# Minibinder design review: ArpU family transcriptional regulator

The target is an ArpU family transcriptional regulator.

Target sequence: MDYGMDIDTEKTARIVERFLTHDLERYLRYAGKHRLDLASPKADITGISGSNGNAQEIKLLRNLEAQAVVKAVDLTLLNCSNSSRTPVQTILVELYVKEKSNWAVAQMVGYSSSRFREIKRYALCEFADRFDHWQVVAKVGKFIDLHCYK

Starting binder sequence: SEEEEKRRFAERVEREAEAAVREELGDEIRLLSLKAVVIQEDPDRDLVLVNVRYRDGGKVKDYTLQFGYEHTNASVIPKLVVKGIRRILAHDR

Predicted starting complex, target first:
């Protein structure tokens, strides 16, 4: 049996996309951050632990977790591959940080819509793989598995 | 019922993940508790949460692993829990 466990790449990509759009928006709100703060390596990582001094204790703990998740996302994006043929980092940043359309990003990286869909799926799966590591480094306090297994 | 099925799933995960952690990691950590639950994250999505408390040397750790319920069967989760704890141990040491 494959101990790496077979990954359903299409479903994994959908899970990651929902995470980067729907779930991340909640984490950003609780962390006191803006989506455009992501993937800025020199300033924003050290500033992610912004003040939540008005939060109740329960909200404080939630907000600290969210700050760690945002940091984990930031680190993952910064450490994704970015080759000219498969510019994973560029694709993910343009789609999910800058919130550009699939069409606009496909044009930017020079691919047809069908080829872009395939490369986008690959990019989302790379995010899931690398996020496993960076959430531990960022001390999220839980482990969020973004993969779908067959 | 669906709620009973989820409870049985969680009970199986608890039993099998606890056994796997004790067998695979018993020489490295002392497992204090392992609890699993299936919760509704959103109206259309359920999650499996596995909370693990363990002693690593003199320190007690409390860590929650999160998986998608609809796409993860109970037999896979014990391996994922062990792998998750190993990642944490490698980072801490």
């Amino acid at each position: 049996m494959d101990y790496g466990m077979d990954i359903d790449t299409e479903k994994t990509a959908r899970i990651v996309e929902r995470f980067l759009t729907h779930d991340l928006e909640r984490y950003l709100r609780y962390a006191g951050k803006h989506r455009l703060d992501l993937a800025s390596p020199k300033a924003d990582i050290t500033g992610i632990s912004g003040s939540n001094g008005n939060a109740q204790e329960i909200k404080l703990l939630r907000n600290l977790e969210a700050q760690a998740v945002v940091k984990a996302v930031d680190l993952t994006l910064l450490n994704c591959s970015n080759s000219s043929r498969t510019p994973v980092q560029t694709i993910l940043v343009e789609l999910y940080v800058k919130e550009k359309s699939n069409w606009a990003v496909a044009q930017m990286v020079g691919y047809s819509s069908s080829r872009f869909r395939e490369i986008k799926r690959y990019a989302l799966c790379e995010f899931a793989d690398r996020f496993d590591h960076w959430q531990v480094v960022a001390k999220v306090g839980k482990f969020i598995d973004l993969h779908c297994y067959k | 019922s669906e709620e009973e099925e989820k409870r049985r799933f969680a009970e199986r995960v608890e039993r099998e993940a606890e056994a796997a952690v004790r067998e695979e990691l018993g020489d490295e950590i002392r497992l204090l508790s392992l609890k699993a639950v299936v919760i509704q994250e959103d109206p259309d999505r359920d999650l499996v949460l596995v909370n693990v408390r363990y002693r690593d040397g003199g320190k007690v750790k409390d860590y929650t692993l999160q998986f998608g319920y609809e796409h993860t069967n109970a037999s896979v989760i014990p391996k994922l829990v062990v792998k998750g704890i190993r990642r944490i141990l490698a980072h801490d040491r």

Nothing here rests on measurement; every structure and outcome is a computed prediction.

## Step 1: R87E

R87E performs about as well in silico as the starting design, which remains the baseline. On binder helix 2, R87 forms a salt bridge with target D132 and rests against target F143. Glutamate only grazes target H133 and V136, but binder K83 now pairs with D132 and binder I88 meets V136. These new contacts may offset the loss.

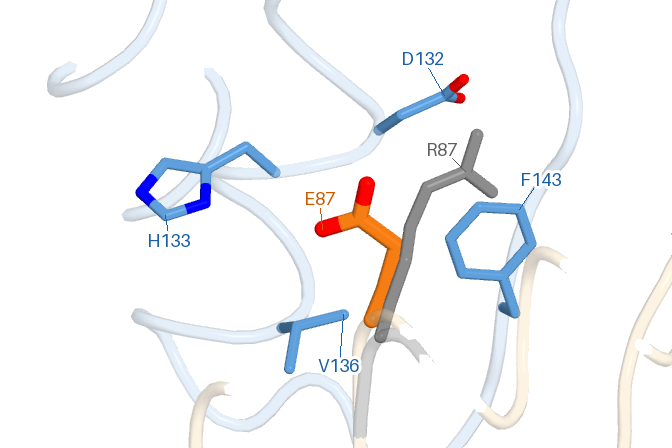
R87E, with the old side chain in gray, the new one in orange, and target D132, H133, V136 and F143 in blue. The close-ups each come from a single predicted structure, whose polar contacts are dashed; only those that persist from model to model count as bonds in the text.

## Step 2: L80W

L80W underperforms in silico and is dropped. L80, also on binder helix 2, nestles against target loop residues M5 and Y149. The variant cannot be placed reliably on the target, so the explanation is an inference: tryptophan may be too bulky for a hydrophobic patch that accommodates leucine.

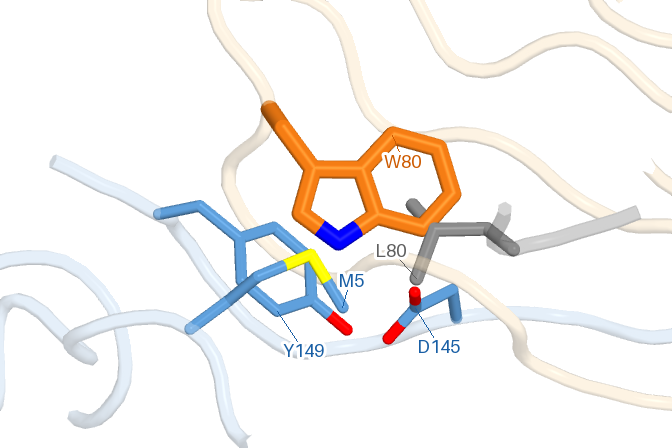
L80W laid onto the baseline pose, with target M5, D145 and Y149.

## Step 3: D42G

D42G is predicted to weaken binding, so the baseline stands. D42 on binder strand 1 makes a salt bridge with target R18, although it also lies near the negatively charged target D23. Glycine leaves the binding mode uncertain. Losing the bridge and loosening the strand probably outweigh any relief from repulsion.

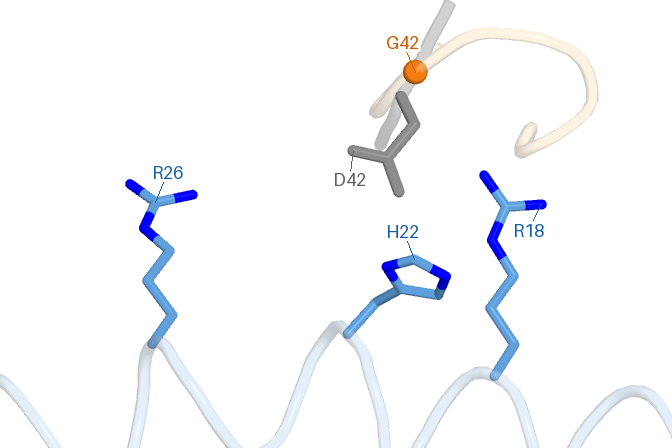
D42G with target R18, H22 and R26.

## Step 4: T64D

T64D underperforms the baseline in silico and is not kept. T64 on binder strand 3 forms a backbone hydrogen bond with F143 in a target strand. Aspartate could make that bond too, yet no dependable complex emerges. Its lower preference for strand geometry, compared with β-branched threonine, may unsettle the pairing.

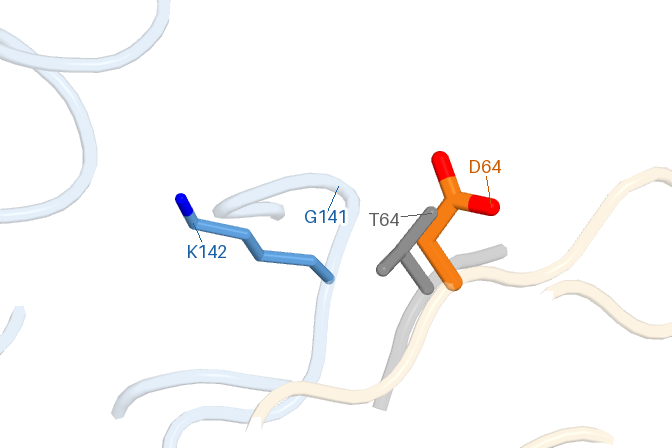
T64D beside target G141 and K142.

## Step 5: R45Q/Y63R

Predicted binding weakens with R45Q/Y63R, and both mutations are discarded. R45 on binder strand 2 bridges to target D23 and lies against target R18 despite their like charges. Y63 on binder strand 3 leans on target F143. The variant, whose placement is unclear, gives up both a salt-bridging charge and an aromatic ring, and either loss could be responsible.

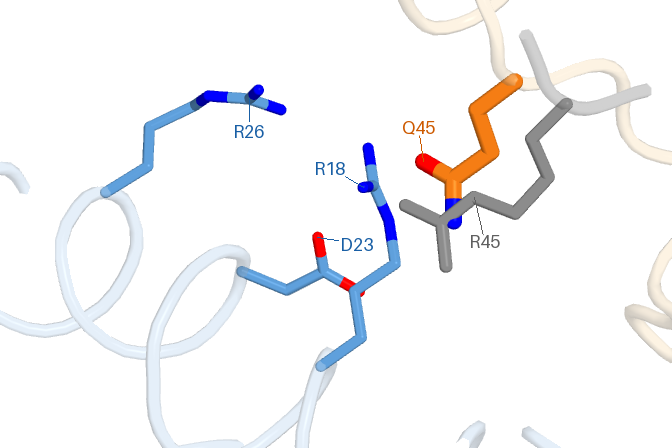
R45Q with target R18, D23 and R26.

## Step 6: R87Q

R87Q underperforms in silico and is set aside. Neutral glutamine cannot reproduce binder R87's salt bridge to target D132 and has less reach toward target F143, and the modelled complex is unreliable. Losing those contacts is an incomplete explanation, however, since R87E loses them at no evident cost.

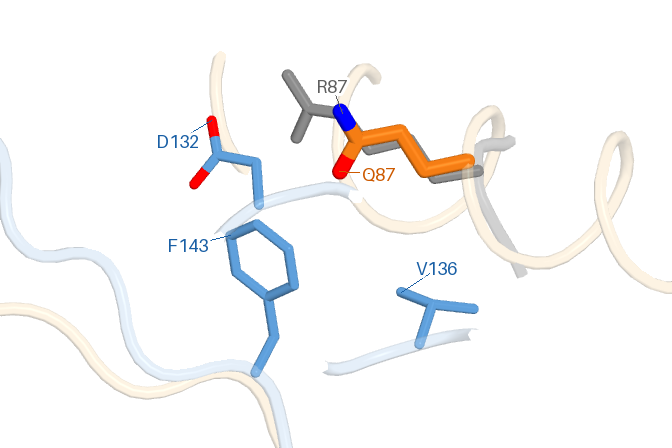
R87Q with target D132, V136 and F143.

## Step 7: R87K

R87K is predicted to weaken binding, so arginine stays. Lysine retains the positive charge that faces target D132, but the variant finds no convincing position on the target. With glutamate tolerated and both glutamine and lysine disfavored, neither charge nor the known contacts explain this position.

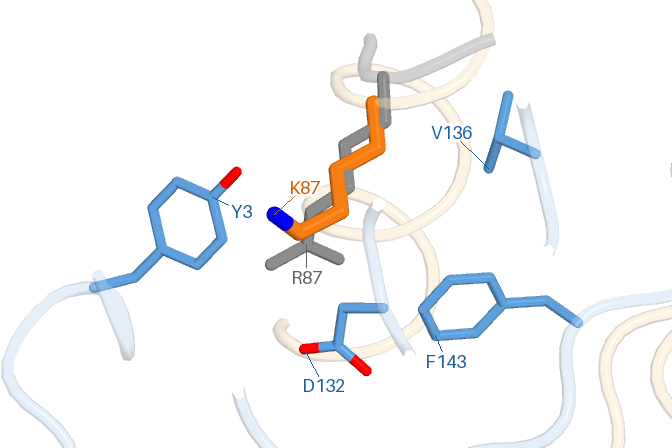
R87K with target Y3, D132, V136 and F143.

## Step 8: L65F

L65F outperforms the starting design in silico and becomes the baseline. On binder strand 3, both leucine and phenylalanine sit against target F143, and binder I88 gains a contact with target V136. The broader aromatic side chain plausibly covers the target's ring more effectively.

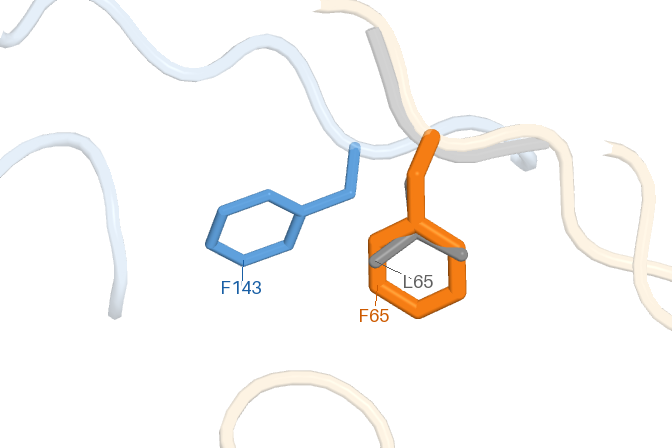
L65F beside target F143.

## Step 9: F65R/R87P

F65R/R87P underperforms the new baseline by a wide margin in silico and is rejected. In the baseline, binder F65 touches target F143, while binder R87 lies against target D132 and V136. The variant's contacts cannot be trusted. Arginine brings charge to a hydrophobic contact and proline may disrupt helix 2, but their effects cannot be separated.

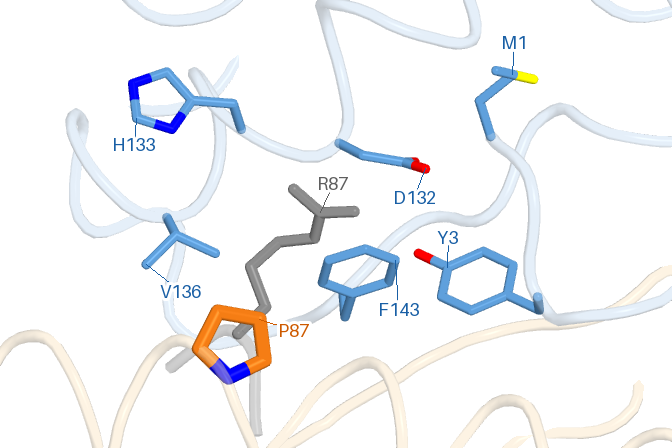
R87P laid onto the baseline pose, with target M1, Y3, D132, H133, V136 and F143.

## Step 10: Y63L/Q66N

Y63L/Q66N is predicted to weaken binding greatly, and neither mutation is retained. In this baseline, binder Y63 rests on target G141 and K142. Binder Q66, on the same strand, hydrogen bonds to target K142, lies against target I144 and pairs its backbone with target F143 and D145. Both replacements are smaller and may fall short of their partners, though the complex is too uncertain to assign blame.

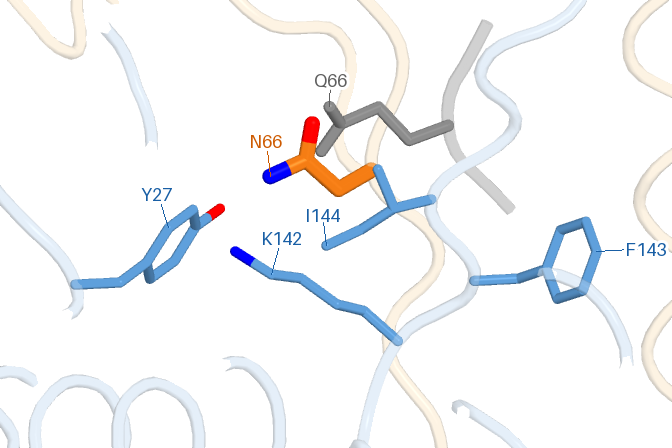
Q66N with target Y27, K142, F143 and I144.

## Step 11: D44N

With D44N the design underperforms in silico, leaving the baseline unchanged. From a binder loop, D44 joins D42 in forming salt bridges with target R18. Asparagine has nearly the same shape but is neutral, and it yields no well-defined complex. This suggests that the negative charge itself matters.

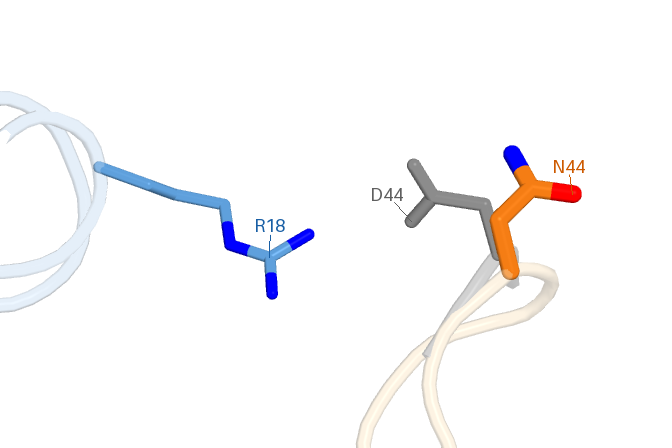
D44N beside target R18.

## Step 12: Q66K

Q66K sharply weakens predicted binding and is dropped. It replaces the binder glutamine that hydrogen bonds to target K142, and no reliable arrangement results. A positive charge may be repelled by K142 and poorly accommodated beside the hydrophobic target I144.

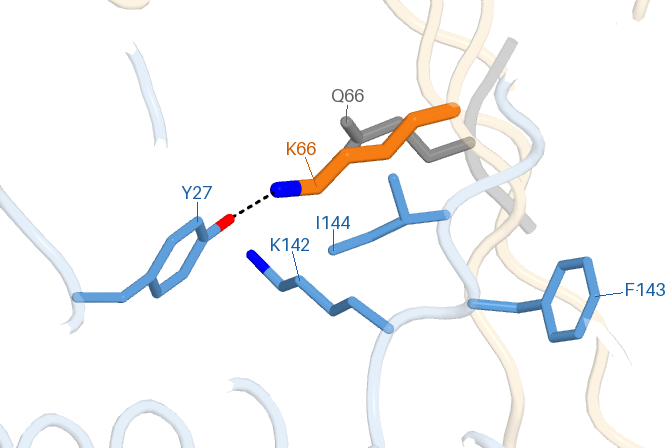
Q66K with target Y27, K142, F143 and I144.

## Step 13: D44Q/T64F

D44Q/T64F underperforms severely in silico and is not carried forward. Glutamine removes the charge that pairs binder D44 with target R18, while phenylalanine adds bulk where the backbone of binder T64 bonds to target F143. The new contacts are unresolved. Both positions prove sensitive in earlier steps, so both mutations may contribute.

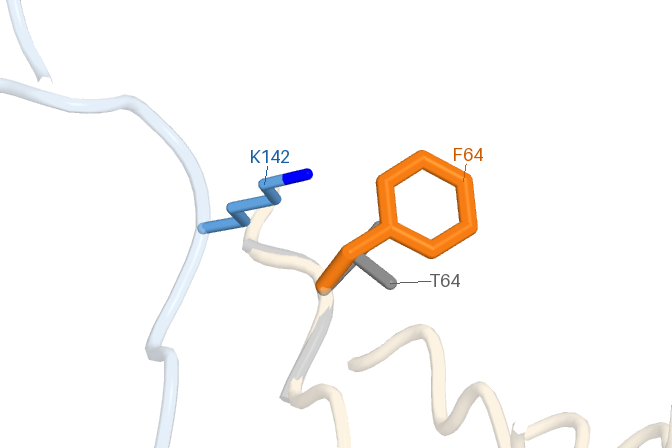
T64F beside target K142.

## Step 14: F67Y

F67Y is predicted to strengthen binding greatly and joins L65F in the baseline. On binder strand 3, either ring lies against target D145. Nearby, binder Y63 regains its contact with target F143, and binder T64 adds a backbone hydrogen bond to target G141 and a contact with target K142. Binder I88 loses touch with target V136. More extensive strand pairing may account for the gain, although the contacts do not show how the added hydroxyl brings it about.

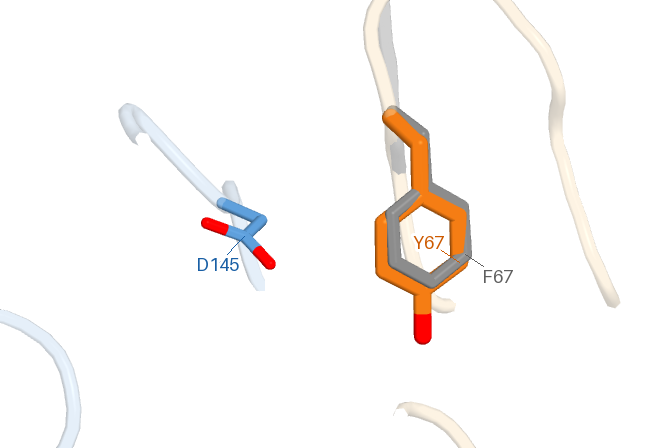
F67Y beside target D145.

## Step 15: R45Y

In silico, R45Y heavily underperforms the baseline and is discarded. Tyrosine cannot replace binder R45's salt bridge to target D23, and the binder's position becomes doubtful. Both variants that replace R45 fare poorly, which suggests that the bridge is worth the like-charge proximity to target R18.

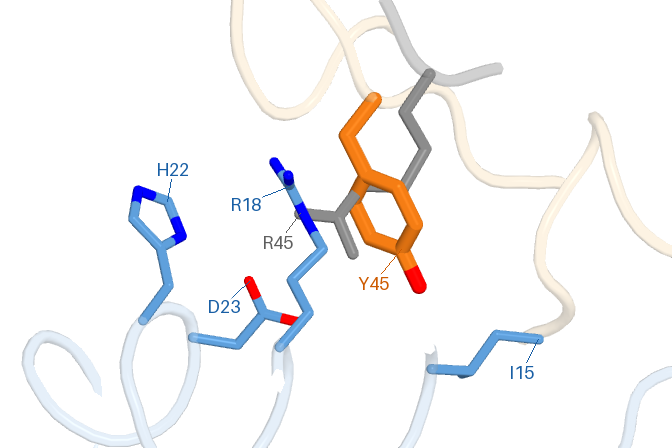
R45Y with target I15, R18, H22 and D23.

## Step 16: N73P/G84K

N73P/G84K outperforms the baseline in silico, and both mutations are kept. In a binder loop, N73 only brushes target K150, and proline remains similarly peripheral beside target Y149 and K150. On binder helix 2, G84 has no consistent target contact, whereas lysine forms a salt bridge with target D132, hydrogen bonds to its backbone and lies along target F143.

Elsewhere, binder T72 gains a contact with target Y149, while binder V76 and R87 no longer rest against target M5 and D132, respectively. Lysine's long hydrocarbon stem and charged tip seem well matched to a ring beside an acid, and proline may stiffen the loop. Neither mutation is tested alone, so the gain belongs to the pair.

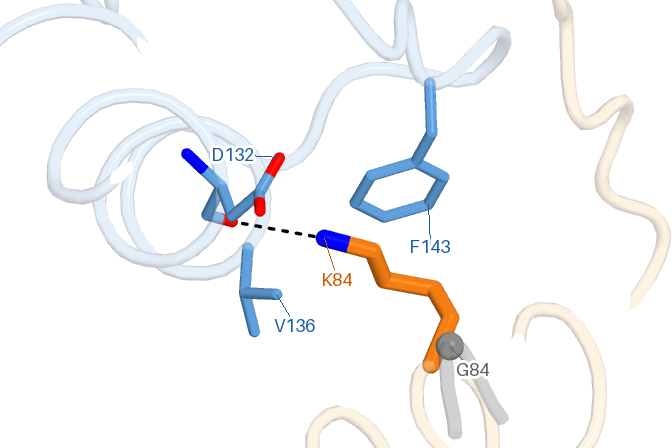
G84K with target D132, V136 and F143.

## Overall: L65F/F67Y/N73P/G84K

The best design carries L65F/F67Y/N73P/G84K. It far outperforms the starting design in silico, and its interface is predicted with confidence.

Final binder sequence: SEEEEKRRFAERVEREAEAAVREELGDEIRLLSLKAVVIQEDPDRDLVLVNVRYRDGGKVKDYTFQYGYEHTPASVIPKLVVKKIRRILAHDR

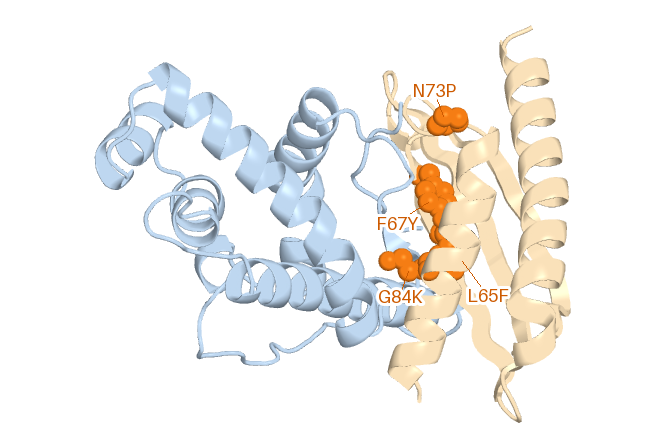
The final complex, with the target in pale blue, the binder in pale orange and the side chains changed by L65F/F67Y/N73P/G84K as orange spheres.

The predictions favor a binder strand that pairs its backbone with target G141, F143 and D145. Here, strand-forming T64 and neutral, polar Q66 supply that pairing. Aromatic binder residues flank them, with Y63 and F65 against target F143 and Y67 against target D145.

They also favor complementary charges opposite target R18 and D23: aspartates at binder positions 42 and 44, and arginine at 45. On binder helix 2, the preferred design has a medium-sized hydrophobic residue, L80, against target M5 and Y149, and K84, introduced together with P73, reaching target D132 and F143. Binder H71 contacts target I15, C148 and Y149, and binder H91 contacts target V136 and V137, but alternatives to these histidines are untested.

The predictions argue against removing the charges at binder positions 42, 44 and 45, and against aspartate at 64, lysine at 66 or tryptophan at 80. Y63R, Y63L, T64F, F65R, Q66N and R87P appear only in underperforming pairs, so their individual costs are unknown. At binder position 87, no tested replacement improves on arginine, and chemical similarity is a poor guide.